Changing a nanobody against a helix-turn-helix regulator

One helical arginine on the target makes two kinds of contact with the starting binder, pairing with a glutamate and lying against a phenylalanine ring. The target is a helix-turn-helix transcriptional regulator from Reichenbachiella sp., possibly just one domain of it, and the binder is a nanobody. Every structure here is computed, and every gain, loss or tie is an estimate, not a measurement.

Target: SRFEKIHDTFFSQLIKLGPTLTPYDLRMCAYLKLSLSSKEIAALLNIKVSSVEIQRSRLRKKLNLTQDENLGTFILKVS

Starting nanobody: QVQLVESGGGSAQPGGSLRLSCAVSGSTFEPEYMGWFRQAPGKQRELVARIMVFISLTNYADSVKGRFTISRDNGWNTVYLQSNSLKPEDSAVYYCNVEVFDPALGERYDYWGQGTQVTVSS

Modelled complex:
């Protein structure tokens, strides 16, 4: 499957970091872990790119990221 | 339209087992959650067990941990509840539940089966 390369601890660590993450939020994180662009994610979800950008902004808040922290880089560091 | 059909309910002796099944059809989206709730007379409907489908993460009510096991087929067409070491307090109508998120509409939908009775003799 598309997510075979993601280690099982990735999702458990995310849930600890963001207890309010929904299954949809976790799917977004999985796409970011696989280094998909917002355009690629929008195509996969059949939604607008602007909607993906809004969802990424909300995800940053749920994960308590500071202004200096990049979401993509943060997600890549989660084991 | 999403349809859920429960089966496997019935009567059991204390310490016995029942296996509940729920056939799910008509969903165009992978559910976020699939699970089982129950309701005894005079009580609120309560969660028994559920699976977060995307990562197959299970969650159980404290009252059933170690006795009940939720599982599903390789997709999301069938969800099971293996109910071991049954007690009279497990007697209730058991409902299959599926939660679906439509990302285009930004909306979540709950679907429920009609319920199946589980009765454990005292």
């Amino acid at each position: 499957s598309r997510f075979e390369k993601i280690h099982d601890t990735f999702f458990s660590q995310l849930i600890k970091l963001g207890p309010t993450l929904t299954p949809y939020d976790l799917r977004m994180c999985a796409y970011l872990k696989l280094s998909l662009s917002s355009k690629e994610i929008a195509a996969l979800l059949n939604i607008k790119v602007s909607s993906v950008e809004i969802q990424r902004s909300r995800l940053r808040k749920k994960l308590n990221l500071t202004q200096d922290e990049n979401l993509g880089t943060f997600i890549l560091k989660v084991s | 339209q999403v349809q859920l059909v429960e089966s496997g309910g019935g009567s059991a002796q204390p310490g016995g087992s029942l296996r509940l099944s729920c056939a799910v059809s008509g969903s165009t989206f992978e559910p976020e959650y699939m699970g089982w709730f129950r309701q005894a007379p005079g009580k609120q409907r309560e969660l028994v067990a559920r699976i977060m489908v995307f990562i197959s993460l299970t969650n159980y009510a404290d009252s059933v941990k170690g006795r009940f096991t939720i599982s599903r087929d390789n997709g999301w067409n069938t969800v099971y509840l293996q109910s071991n070491s049954l007690k009279p307090e497990d007697s209730a109508v058991y409902y299959c539940n599926v939660e679906v998120f439509d990302p285009a509409l930004g909306e979540r939908y709950d679907y429920w089966g009609q319920g199946t009775q589980v009765t454990v003799s005292s």

Numbering runs sequentially along each chain, not by an antibody scheme. That arginine is the target's Arg27, and its partners are the binder's Glu30 and Phe54. All changes are in the binder's three loops, CDR1 to CDR3, and each mutant is built on and compared with the best design so far.

1. I55V and S56P in CDR2, with G106N in CDR3, are predicted to be neutral together. The pose shifts: Val55 adds contact with the target's Leu26 and Arg27, Pro56 meets its Phe11, and Asn106 hydrogen-bonds to its Arg58. Meanwhile the binder's Phe54 leaves the target's Phe3 and Phe11 for Pro23 and Tyr24. Gains and losses may cancel, and the starting design stays.

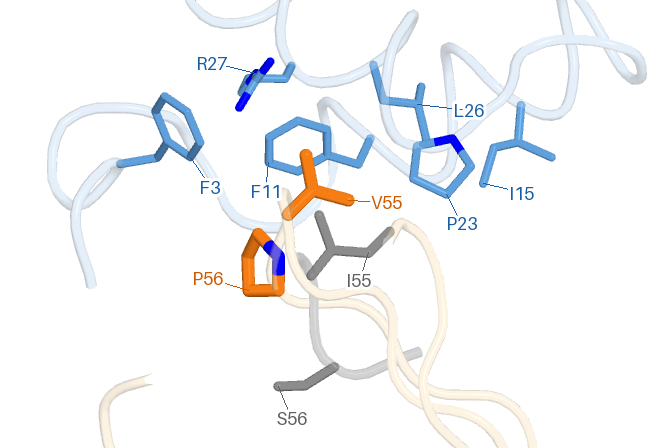
I55V and S56P near the target's Phe11, Leu26 and Arg27, with old side chains gray, new ones orange and target residues blue. In every panel, a dashed line is a polar contact in that particular model; the description keeps to bonds found in a majority of the models.

2. With Y33F, L57R and R108D, one in each loop, the nanobody is predicted to bind much worse. Before, Tyr33 rests on the target's Pro23, Leu57 grazes its Ile15, and Arg108 brushes its Thr22 and Tyr24. The mutant has no reliable pose, and the lost hydroxyl, added charge and reversed charge cannot be judged separately.

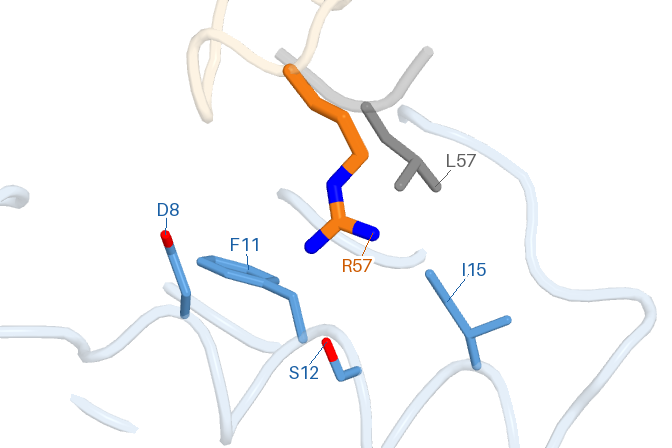
L57R beside the target's Asp8, Phe11, Ser12 and Ile15.

3. Y33E, alone in CDR1, is strongly disfavored by the calculation. Tyrosine offers the target's Pro23 a flat ring to lie against, and with glutamate no convincing complex forms. A charged, flexible side chain is probably a poor cover for this nonpolar spot.

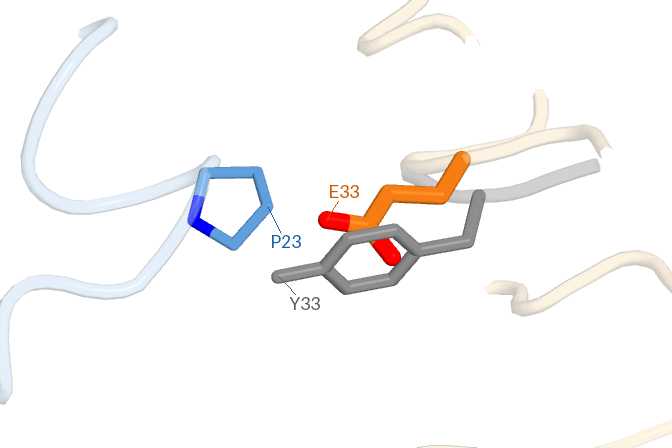
Y33E next to the target's Pro23.

4. The CDR1 change E30Q is predicted to make binding much weaker. Glutamine is nearly the shape of glutamate but cannot keep the salt bridge to the target's Arg27, and the pose becomes uncertain. This suggests that the charge itself matters.

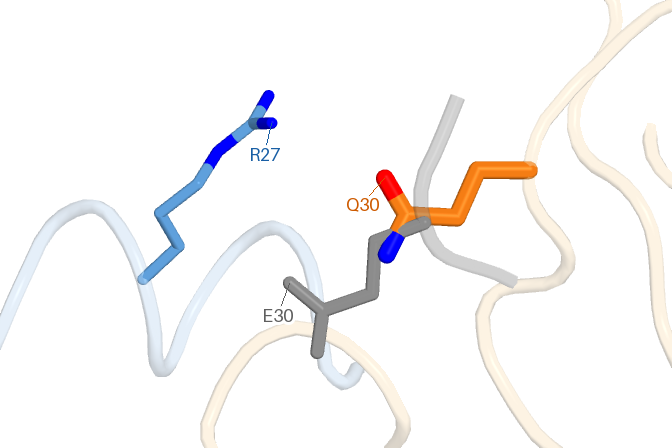
E30Q facing the target's Arg27.

5. Combining E30K, I55V and P103G, across all three loops, is predicted to be highly deleterious. No dependable pose remains. Lysine would put a positive charge by the target's Arg27, and glycine removes the ring that sits on its Tyr24 and Ile47. Losing Glu30 could suffice, as in mutant 4, so little can be said of the other changes.

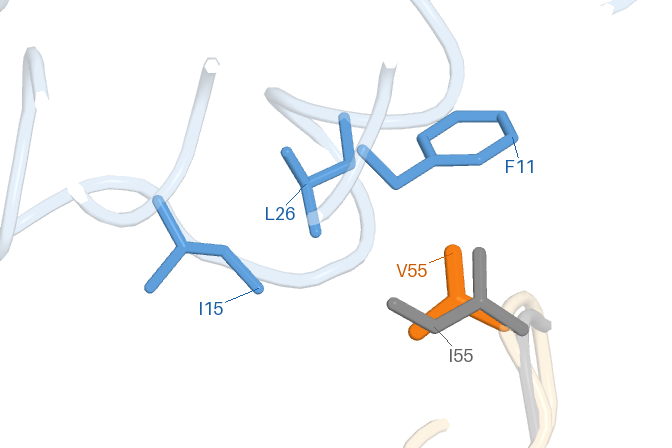
I55V, overlaid on the earlier design's pose, with the target's Phe11, Ile15 and Leu26.

6. G106D, in CDR3, is predicted to bind more tightly. Glycine makes no lasting contact, whereas aspartate forms a salt bridge with the target's Arg58. The binder's Arg108 also gains a hydrogen bond to the target's Thr22. The new charge pair plausibly anchors the loop, and this becomes the best design so far.

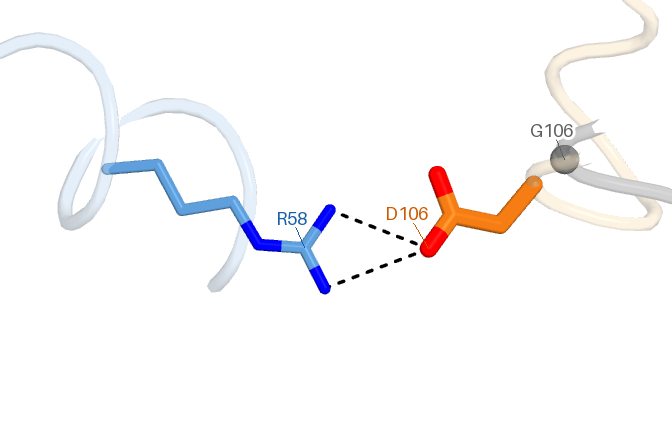
G106D and the target's Arg58.

7. The calculation heavily disfavors Y33D, F54Y and F101L, one change per loop. The original rings all press on the target: Tyr33 on Pro23, Phe101 on Tyr24, and Phe54 in a pocket of Phe3, Phe11, Leu26, Arg27 and Ala30. Two rings go and the third gains a hydroxyl, leaving no trustworthy pose and no way to divide the blame.

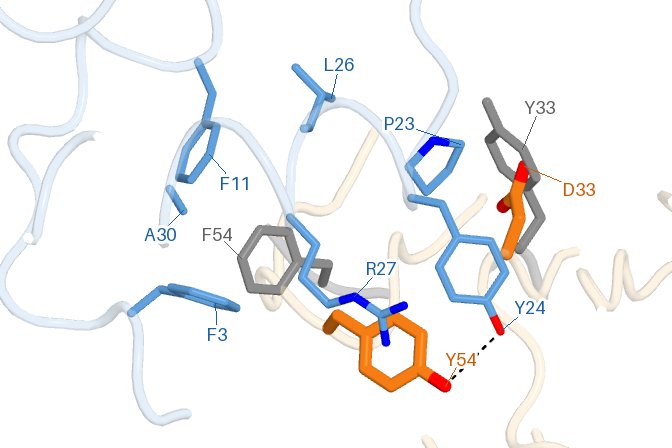
F54Y and Y33D among target residues including Phe11, Pro23, Leu26 and Arg27.

8. L57R, now alone in CDR2, is predicted to be neutral. Where leucine only skims the target's Ile15, arginine lies against it and hydrogen-bonds to Ser12. The backbone of the binder's Pro103 also bonds to the target's Gln55. These additions bring no clear gain, so the change is not kept, but they point suspicion for mutant 2 toward its other changes.

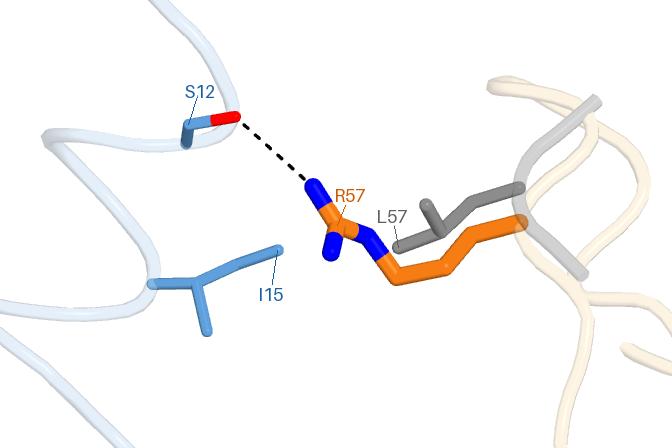
L57R with the target's Ser12 and Ile15.

9. A mutant carrying E30L and E32N in CDR1 and I55Q in CDR2 is predicted to bind far more weakly. It cannot be placed with confidence. The salt bridge to the target's Arg27 is again impossible, which may be enough. The changes also disturb Glu32, which bonds to the backbone of the target's Tyr24, and put a polar group where Ile55 meets its Phe11.

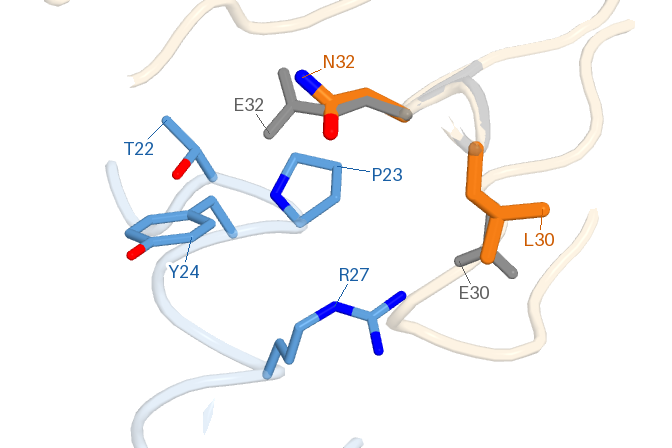
E30L and E32N, overlaid on the earlier design's pose, near the target's Pro23, Tyr24 and Arg27.

10. F54M, in CDR2, is predicted to be severely deleterious. Methionine is also hydrophobic, yet the model finds no secure pose. The pocket between the target's Phe3, Phe11, Leu26, Arg27 and Ala30 seems to need the shape of phenylalanine as well as its nonpolar character.

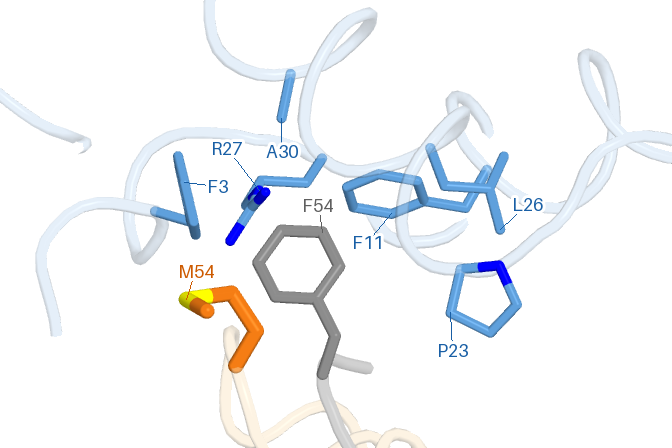
F54M amid the target's Phe3, Phe11, Leu26, Arg27 and Ala30.

11. With R108Q in CDR3, the nanobody is predicted to bind worse. Arginine touches and hydrogen-bonds to the target's Thr22, while the shorter glutamine holds no steady contact. The bond from the binder's Pro103 to the target's Gln55 appears but evidently does not compensate, so Arg108 stays.

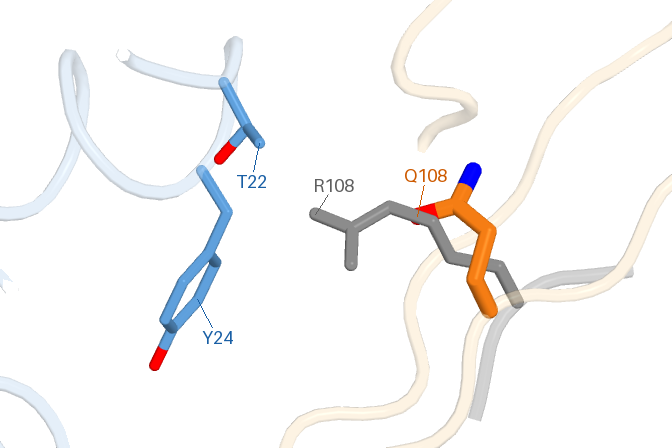
R108Q near the target's Thr22 and Tyr24.

12. F54H in CDR2, with A104N and D106Y in CDR3, is predicted to bind much worse. Histidine is a smaller, more polar ring for the pocket, asparagine replaces an alanine grazing the target's Ile47, and tyrosine forfeits the salt bridge to its Arg58. No credible pose emerges. Mutant 10 makes position 54 a suspect, though it is not isolated here.

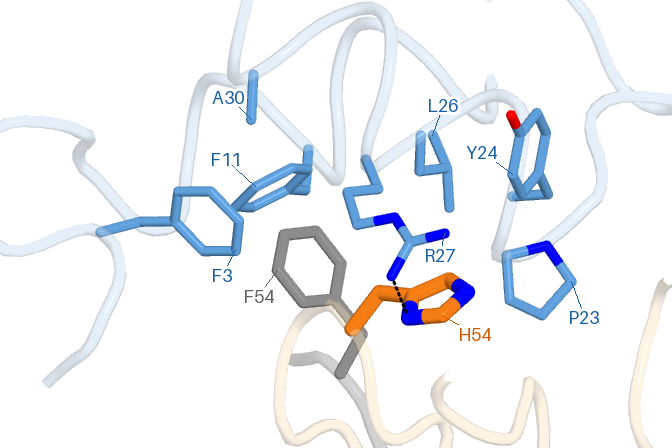
F54H surrounded by target residues including Phe3, Phe11, Leu26 and Arg27.

13. E32Y, F54Y and R108P, spread over the three loops, are strongly disfavored by the calculation. The complex is again too uncertain to read. Each change alters an existing contact: Glu32 with the target's Pro23 and Tyr24, Phe54 with the pocket, and Arg108 with its Thr22. Any of them could contribute.

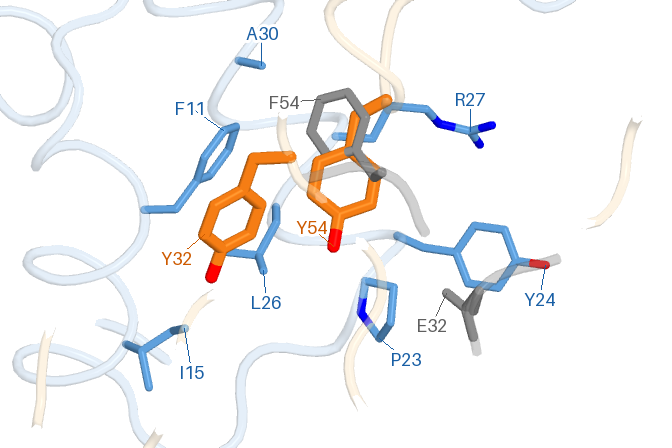
F54Y and E32Y near the target's Phe11, Pro23, Tyr24 and Arg27.

14. I55L in CDR2, plus A104V and D106Y in CDR3, is predicted to bind about as well as the best design so far. Leu55 still meets the target's Phe11, and Val104 only brushes its Asn46 and Ile47, while the binder's Pro103 loses Ile47. Tyr106 lies against the target's Gln55 and Arg58, perhaps making up for the missing salt bridge. None of these is carried forward.

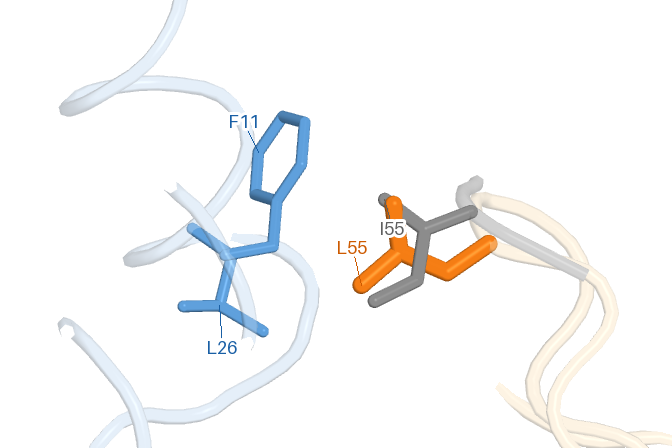
I55L beside the target's Phe11 and Leu26.

15. F29L in CDR1, with M52I and L57R in CDR2, is predicted to bind better. Position 29 has no steady target contact before or after. Ile52 keeps the target's Pro23 but gives up its Leu26, and Arg57 hydrogen-bonds to its Ser12 and the backbone of Asp8. The bond from the binder's Pro103 to the target's Gln55 forms too. Since L57R alone is neutral, the gain seems to involve at least one of its companions, and all three are kept.

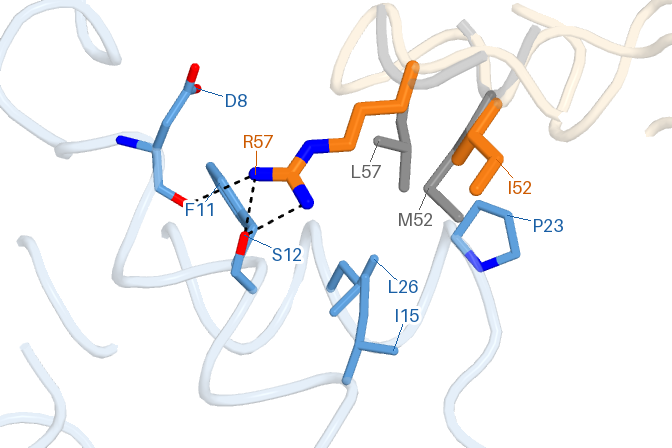
L57R and M52I with target residues including Asp8, Ser12, Pro23 and Leu26.

16. V100I, in CDR3, is predicted to be neutral. Neither side chain makes steady contact with the target. The binder's Arg57 loses its bond to the target's Asp8 backbone at no evident cost, and Val100 stays.

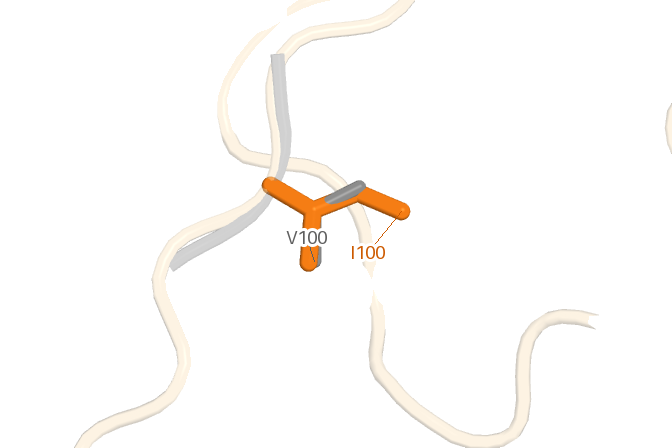
V100I, with no target residue close enough to be drawn.

The best design overall is mutant 15, carrying F29L, M52I, L57R and G106D. It is predicted to bind far better than the start, with a moderately confident modelled interface.

Final nanobody: QVQLVESGGGSAQPGGSLRLSCAVSGSTLEPEYMGWFRQAPGKQRELVARIIVFISRTNYADSVKGRFTISRDNGWNTVYLQSNSLKPEDSAVYYCNVEVFDPALDERYDYWGQGTQVTVSS

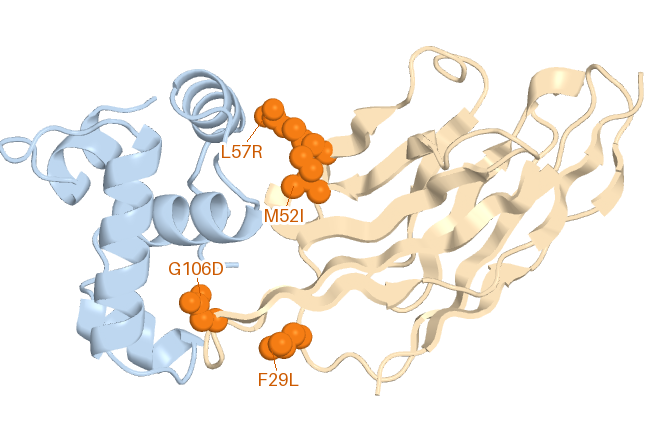
The final complex, with the target pale blue, the binder pale orange and side chains that differ from the start as orange spheres.

For this target, the predictions favor a core of three binder residues: Phe54 in the pocket by the target's Phe11 and Leu26, a negative Glu30 opposite its Arg27, and Tyr33 on its Pro23. Around that core they favor Asp106 against the target's Arg58, with tyrosine tolerated in one combination, and the long Arg108 reaching its Thr22. The binder's Glu32, Phe101 and Pro103 meet the target's Tyr24 but are never changed singly. Position 55 appears to accept several branched nonpolar side chains, and Arg57 helps only in company, if at all. The calculations argue against removing the charge at 30, placing an acid at 33, replacing the phenylalanine at 54 or shortening the arginine at 108.